Scientist: The target is an aldehyde dehydrogenase from Pseudomonadota, possibly a single domain of it: MITNQYRGRFYDVTSTVVAGGEYRGVFDVNSTSAEITDGVINEATSETYPTLEAAEDAADAAARRWIDIEADRT

The starting minibinder is: SSIEERFEEIVDEFNEIQRAGLNVSIEELDEFLDKVEALIEDISREEPSILTGSMLQKLRRAREIVEEMIEVVAQ

Colleague: Every structure and every effect on binding here is computed, not measured.

Scientist: The first round is K58Y, in the binder's third helix, where lysine rests against target M1. True or false: it strengthens predicted binding.

Colleague: False; predicted binding gets far weaker, and the binder has no reliable placement. A rigid aromatic ring may not fit where the flexible lysine does. The starting design remains the current lead.

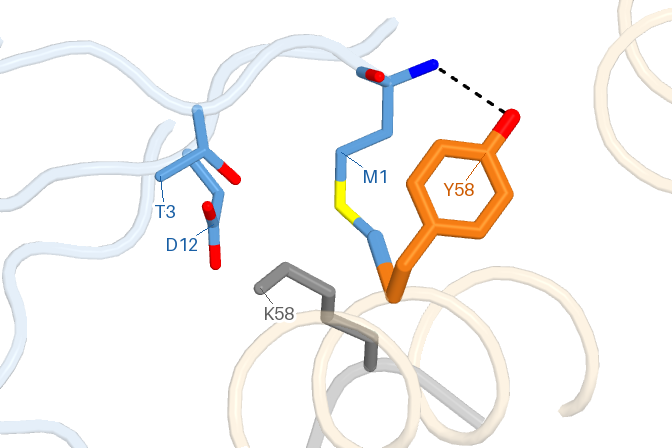
K58Y, with the old side chain gray, the new one orange, and target M1, T3 and D12 blue. Throughout, dashed lines are the polar contacts of just the one model drawn; some don't hold up in repeat predictions, and the text doesn't count them.

Scientist: L22K changes a binder loop leucine that lies against target V17 and G21. Is this variant predicted to bind more strongly?

Colleague: No, it appears to bind far more weakly, with no convincing docked arrangement. That nonpolar patch probably offers nothing to compensate for burying a charge.

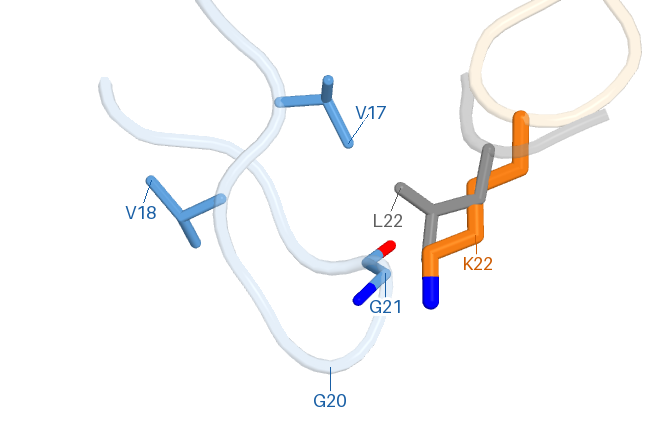
L22K beside target V17, V18, G20 and G21.

Scientist: In the binder's first helix, N15 hydrogen-bonds to the backbone of target M1. Is the interaction likely to be reinforced by N15D?

Colleague: Yes, likely reinforced, so this becomes the current lead. Aspartate keeps that bond, and binder R19 gains a salt bridge to target E53, though binder Q57 loses contact with target D12 and D38. The benefit may be indirect, coming through the new bridge.

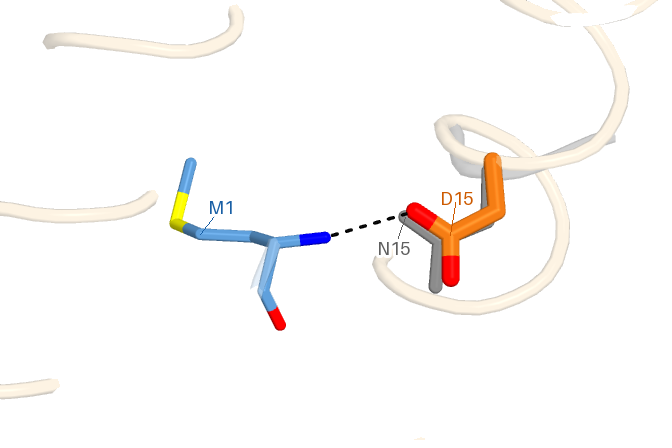
N15D beside target M1.

Scientist: L22A shortens the leucine touching target V17 and G21. True or false: the binder is no longer expected to bind as well as the current lead.

Colleague: True, it is expected to bind far less well, and its position becomes uncertain. Alanine is probably too small to cover the patch.

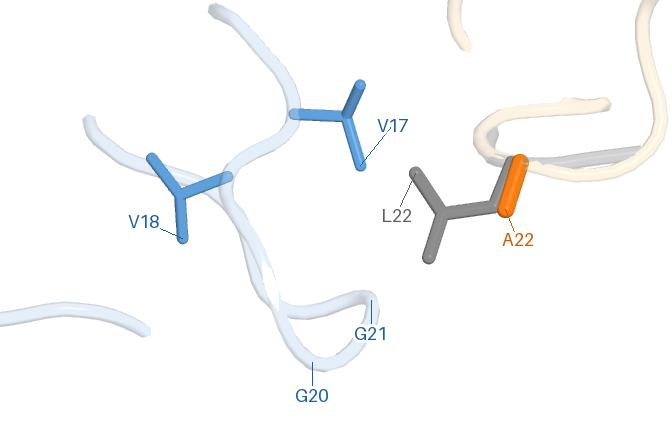
L22A overlaid on the earlier pose, with target V17, V18, G20 and G21.

Scientist: Binder R19, in the first helix, leans on target L52 while pairing with E53. Would I regret ordering R19M?

Colleague: Probably; predicted binding gets much worse, and no dependable complex emerges. Methionine is long and flexible too, but uncharged, which points to the salt bridge as the missing piece.

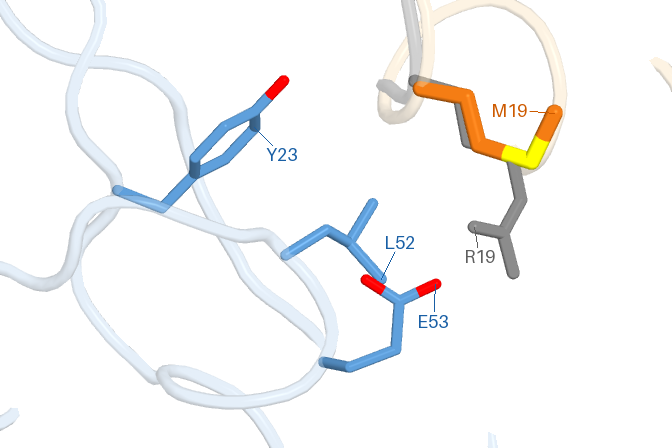
R19M overlaid on the earlier pose, with target Y23, L52 and E53.

Scientist: Binder S54, in the third helix, has no consistent contact with the target. True or false: S54W strengthens modelled binding.

Colleague: False; modelled binding gets weaker. Tryptophan only grazes target T3 and I36. Binder K58 gains a salt bridge to target D12, and binder R61 a hydrogen bond to target N42, so the contacts don't explain the decline.

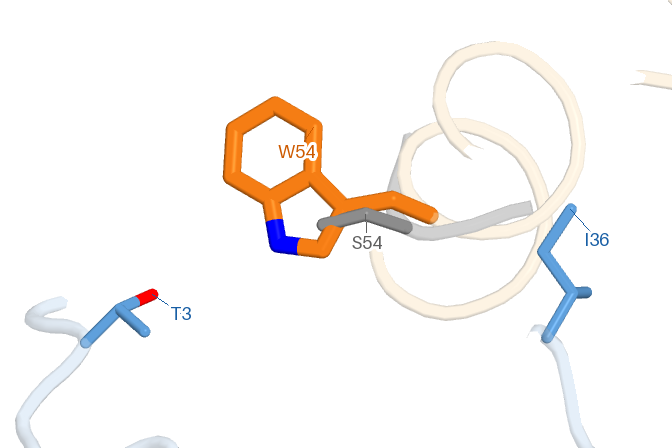
S54W beside target T3 and I36.

Scientist: Farther along that helix, E68 just brushes target T16. Is the E68L variant predicted to bind more strongly?

Colleague: No, it appears to bind more weakly. Leucine finds no lasting contact, although binder I65 now meets target T14. Glutamate may better suit the neighbourhood of a threonine hydroxyl, to which leucine cannot hydrogen-bond.

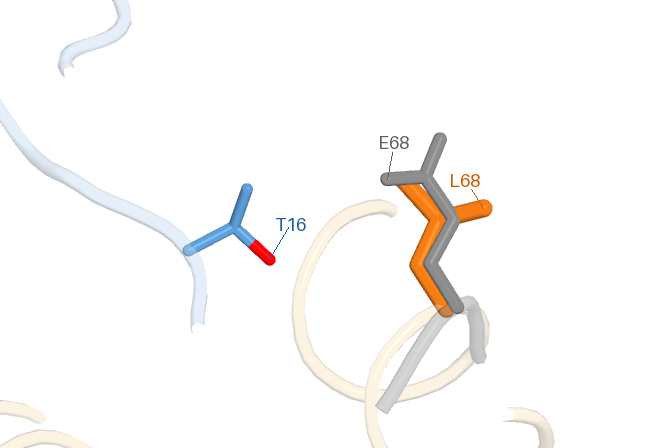
E68L beside target T16.

Scientist: Next door, binder M69 sits against target V17. Is M69T likely to reinforce the interaction?

Colleague: Yes, it is predicted to, and the current lead becomes N15D+M69T. Threonine touches the same valine, so the contacts reveal no clear cause. Perhaps a shorter side chain gives up less freedom on binding.

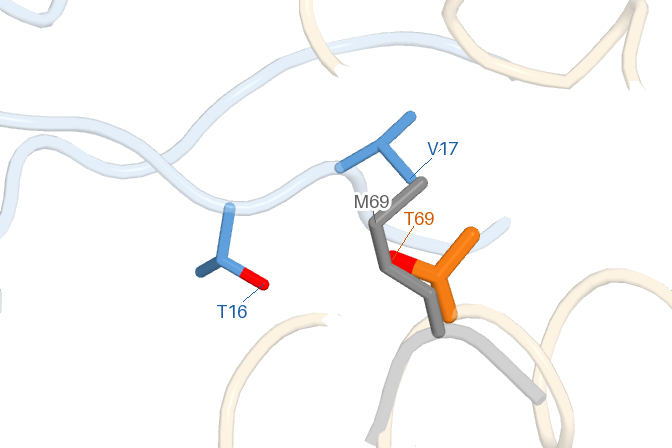
M69T beside target T16 and V17.

Scientist: Binder I50, early in the third helix, rests on target A34. True or false: with I50A, predicted binding falls short of the current lead's.

Colleague: False; it is predicted to bind about as well. Alanine hardly reaches target A34, suggesting that this contact contributes little. The mutation isn't kept.

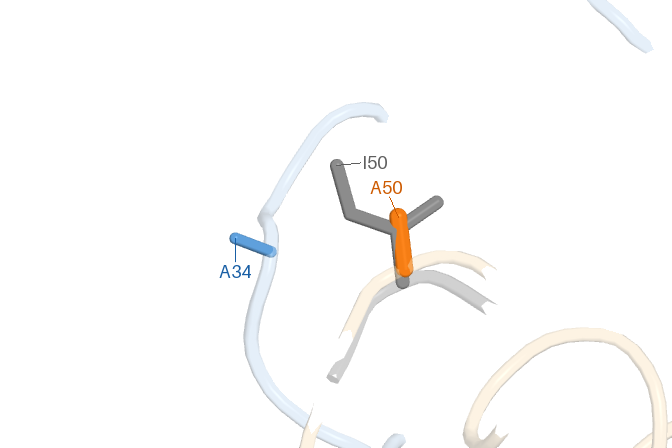
I50A beside target A34.

Scientist: L22W enlarges the binder's loop residue over target V17 and G21. Is that an order I'd regret?

Colleague: Probably; computed binding is much worse, with no trustworthy binding geometry. Tryptophan is hydrophobic, but its broad rings may be too bulky for a spot that suits leucine.

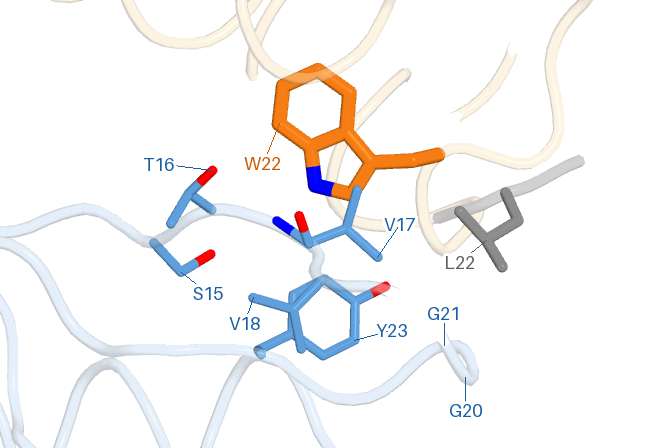
L22W overlaid on the earlier pose, with target residues including V17, G21 and Y23.

Scientist: Binder R61, in the third helix, contacts target M1 and N42 and forms a salt bridge with D28. True or false: R61K strengthens predicted binding.

Colleague: False; predicted binding weakens. Lysine still touches target M1, pairs with D28 and even hydrogen-bonds to N42, so the contacts leave the loss unexplained. Arginine's flat guanidinium group may fit this site better than lysine's compact tip.

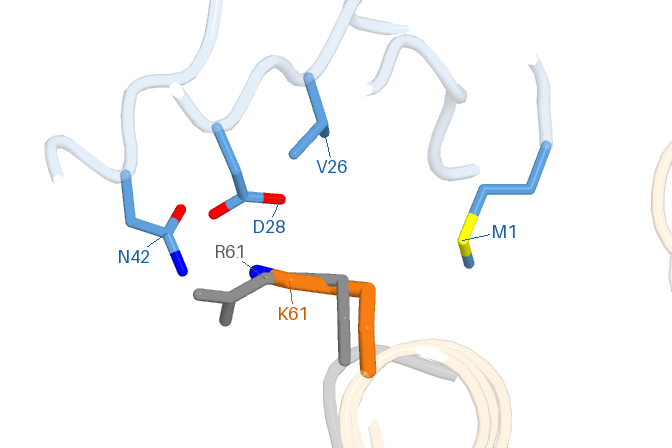
R61K beside target M1, V26, D28 and N42.

Scientist: Binder G53, in the same helix, lightly touches target T37. Is G53K predicted to bind more strongly?

Colleague: No, it appears comparable. Lysine reaches target I36, but that contact may only offset the cost of ordering a long side chain. The current lead keeps glycine.

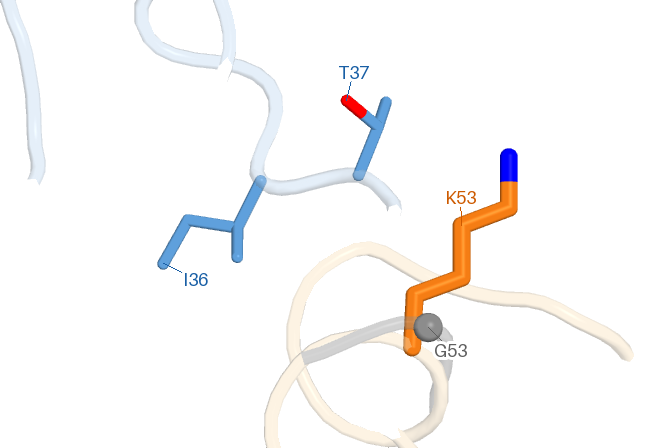
G53K beside target I36 and T37.

Scientist: V11, in the binder's first helix, makes no sustained target contact. Is the interaction likely to be reinforced by V11M?

Colleague: Yes, likely reinforced. Methionine settles against target M1, probably because its longer nonpolar chain spans a gap that valine cannot. The current lead is now V11M+N15D+M69T.

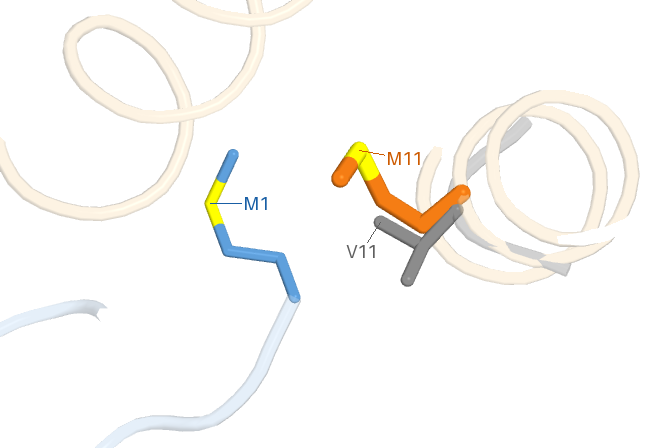
V11M beside target M1.

Scientist: R19A replaces the arginine that engages target L52 and E53. True or false: it is expected to bind less well than the current lead.

Colleague: True, predicted binding drops sharply. The alanine merely skims target Y23 and L52. Losing both the salt bridge and most of the packing is the likely cause.

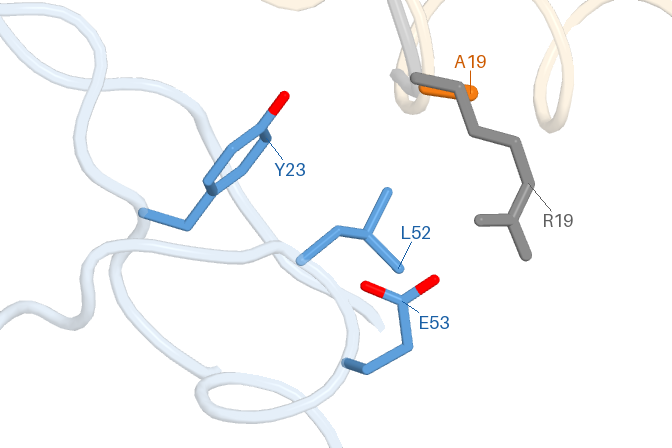
R19A beside target Y23, L52 and E53.

Scientist: R61G changes the binder arginine that meets target M1, D28 and N42. Would I regret ordering it?

Colleague: Probably; modelled binding gets far worse, and the binder can't be placed with confidence. Glycine offers neither the charge nor the packing that lysine retains, and it may also loosen the helix.

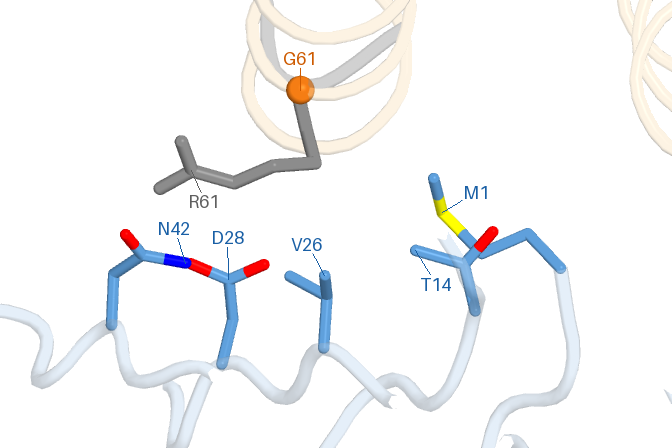
R61G overlaid on the earlier pose, with target M1, T14, V26, D28 and N42.

Scientist: L22A returns, now alongside V11M+N15D+M69T, where the leucine still covers target V17 and G21. True or false: it strengthens predicted binding here.

Colleague: False; predicted binding gets weaker, though less drastically than before. Alanine loses hold of the patch, and the backbone of binder Q18 loses its hydrogen bond to target Y23. Binder F14 and I65 pick up contacts with target M1 and T14, respectively. The mutations kept since the earlier attempt may cushion the loss.

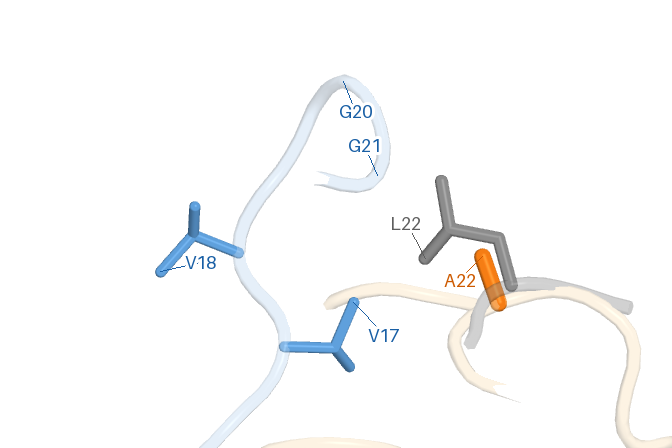
L22A beside target V17, V18, G20 and G21.

Scientist: Binder I65, in the third helix, presses against target T16. Is I65L predicted to bind more strongly?

Colleague: No, it appears to bind far more weakly. Leucine makes only glancing contact with target T14, S15, T16 and V26. Binder Q18 loses hydrogen bonds to target T14 and S15, although binder F14 gains contact with target M1 and T14. Moving the side chain's branch point seems to disturb both the packing and the nearby polar bonds.

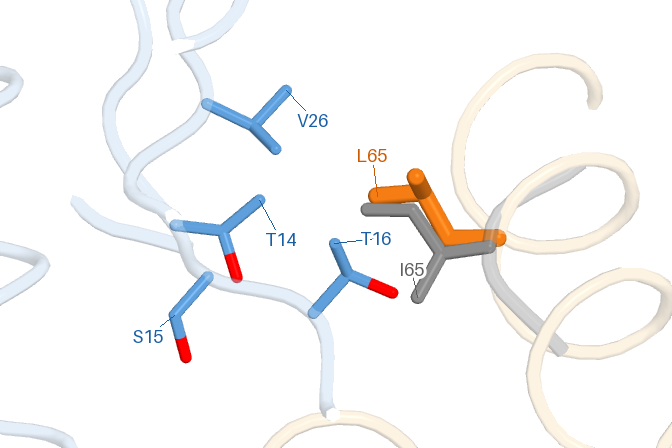
I65L beside target T14, S15, T16 and V26.

Scientist: Back to binder R19, against target L52 and paired with E53. Is R19Y likely to reinforce the interaction?

Colleague: No, it is predicted to undermine it severely, leaving no well-defined complex. Like methionine and alanine, tyrosine lacks the positive charge that target E53 seems to call for.

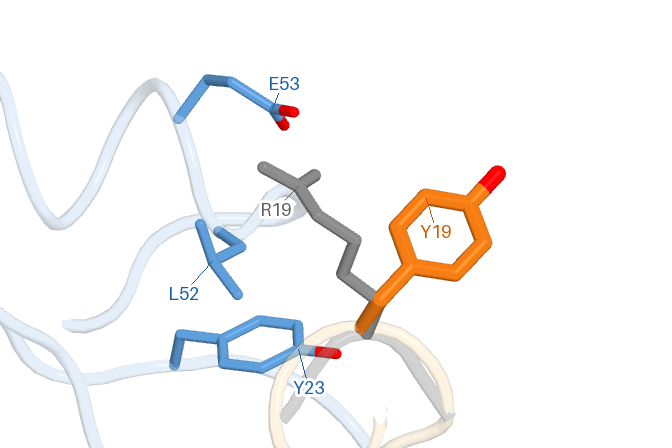
R19Y overlaid on the earlier pose, with target Y23, L52 and E53.

Scientist: Binder V72, late in the third helix, touches target V18. True or false: with V72L, predicted binding no longer matches the current lead's.

Colleague: False; it is expected to bind about as well. Leucine spreads across target V17, V18 and A19, but broader contact apparently adds little here. Valine stays.

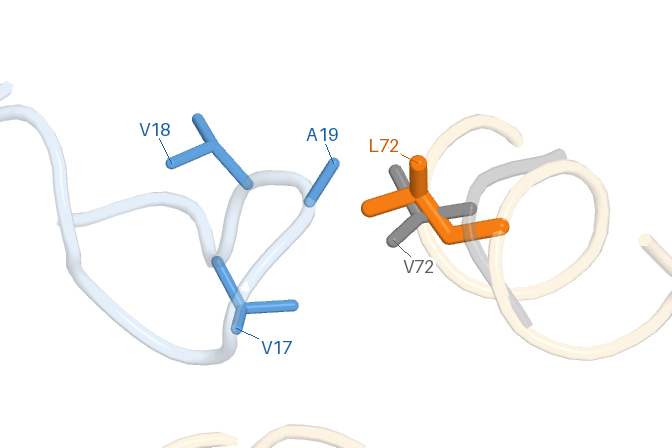
V72L beside target V17, V18 and A19.

Scientist: Which design comes out best overall?

Colleague: V11M+N15D+M69T, which has a confidently modelled interface and is predicted to bind far better than the start. Its sequence is: SSIEERFEEIMDEFDEIQRAGLNVSIEELDEFLDKVEALIEDISREEPSILTGSMLQKLRRAREIVEETIEVVAQ

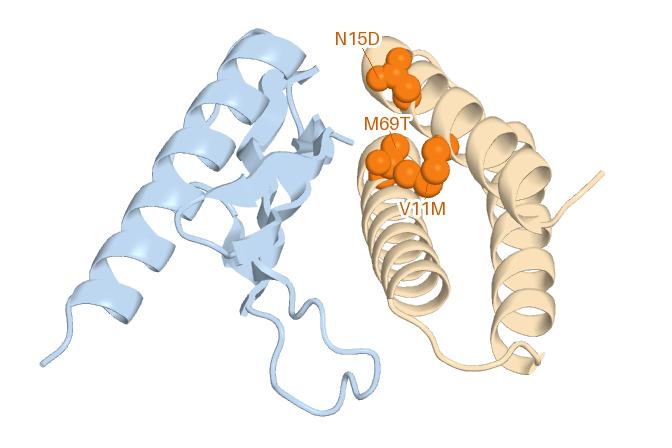
The final complex, with the target pale blue, the binder pale orange, and the side chains changed by V11M+N15D+M69T as orange spheres.

Scientist: So what does this target want from a binder?

Colleague: The predictions favor two binder arginines that combine charge with packing: R19 at target E53 and L52, and R61 at target D28, M1 and N42. They also favor closely fitted nonpolar side chains, with binder L22 on target V17 and G21, and binder I65 on target T16. Binder Q18 supplies hydrogen bonds to target T14, S15 and Y23, though no round tests it directly.

Around target M1, the favored binder residues are a long nonpolar M11, an acidic D15, whose benefit may be indirect, and a flexible K58, which also hydrogen-bonds to target T3 in the best design. Along the target's strand, they are a compact T69 against target V17 and a polar E68, which ends up hydrogen-bonded to target T16.

The predictions argue against neutralizing either arginine, substituting lysine at binder position 61, making position 22 tiny, bulky or charged, shifting the branch at 65, or placing leucine at 68 or large aromatics at 54 and 58. Binder positions 50, 53 and 72 tolerate the mutations tried, but extra contact alone is no guarantee of better predicted binding.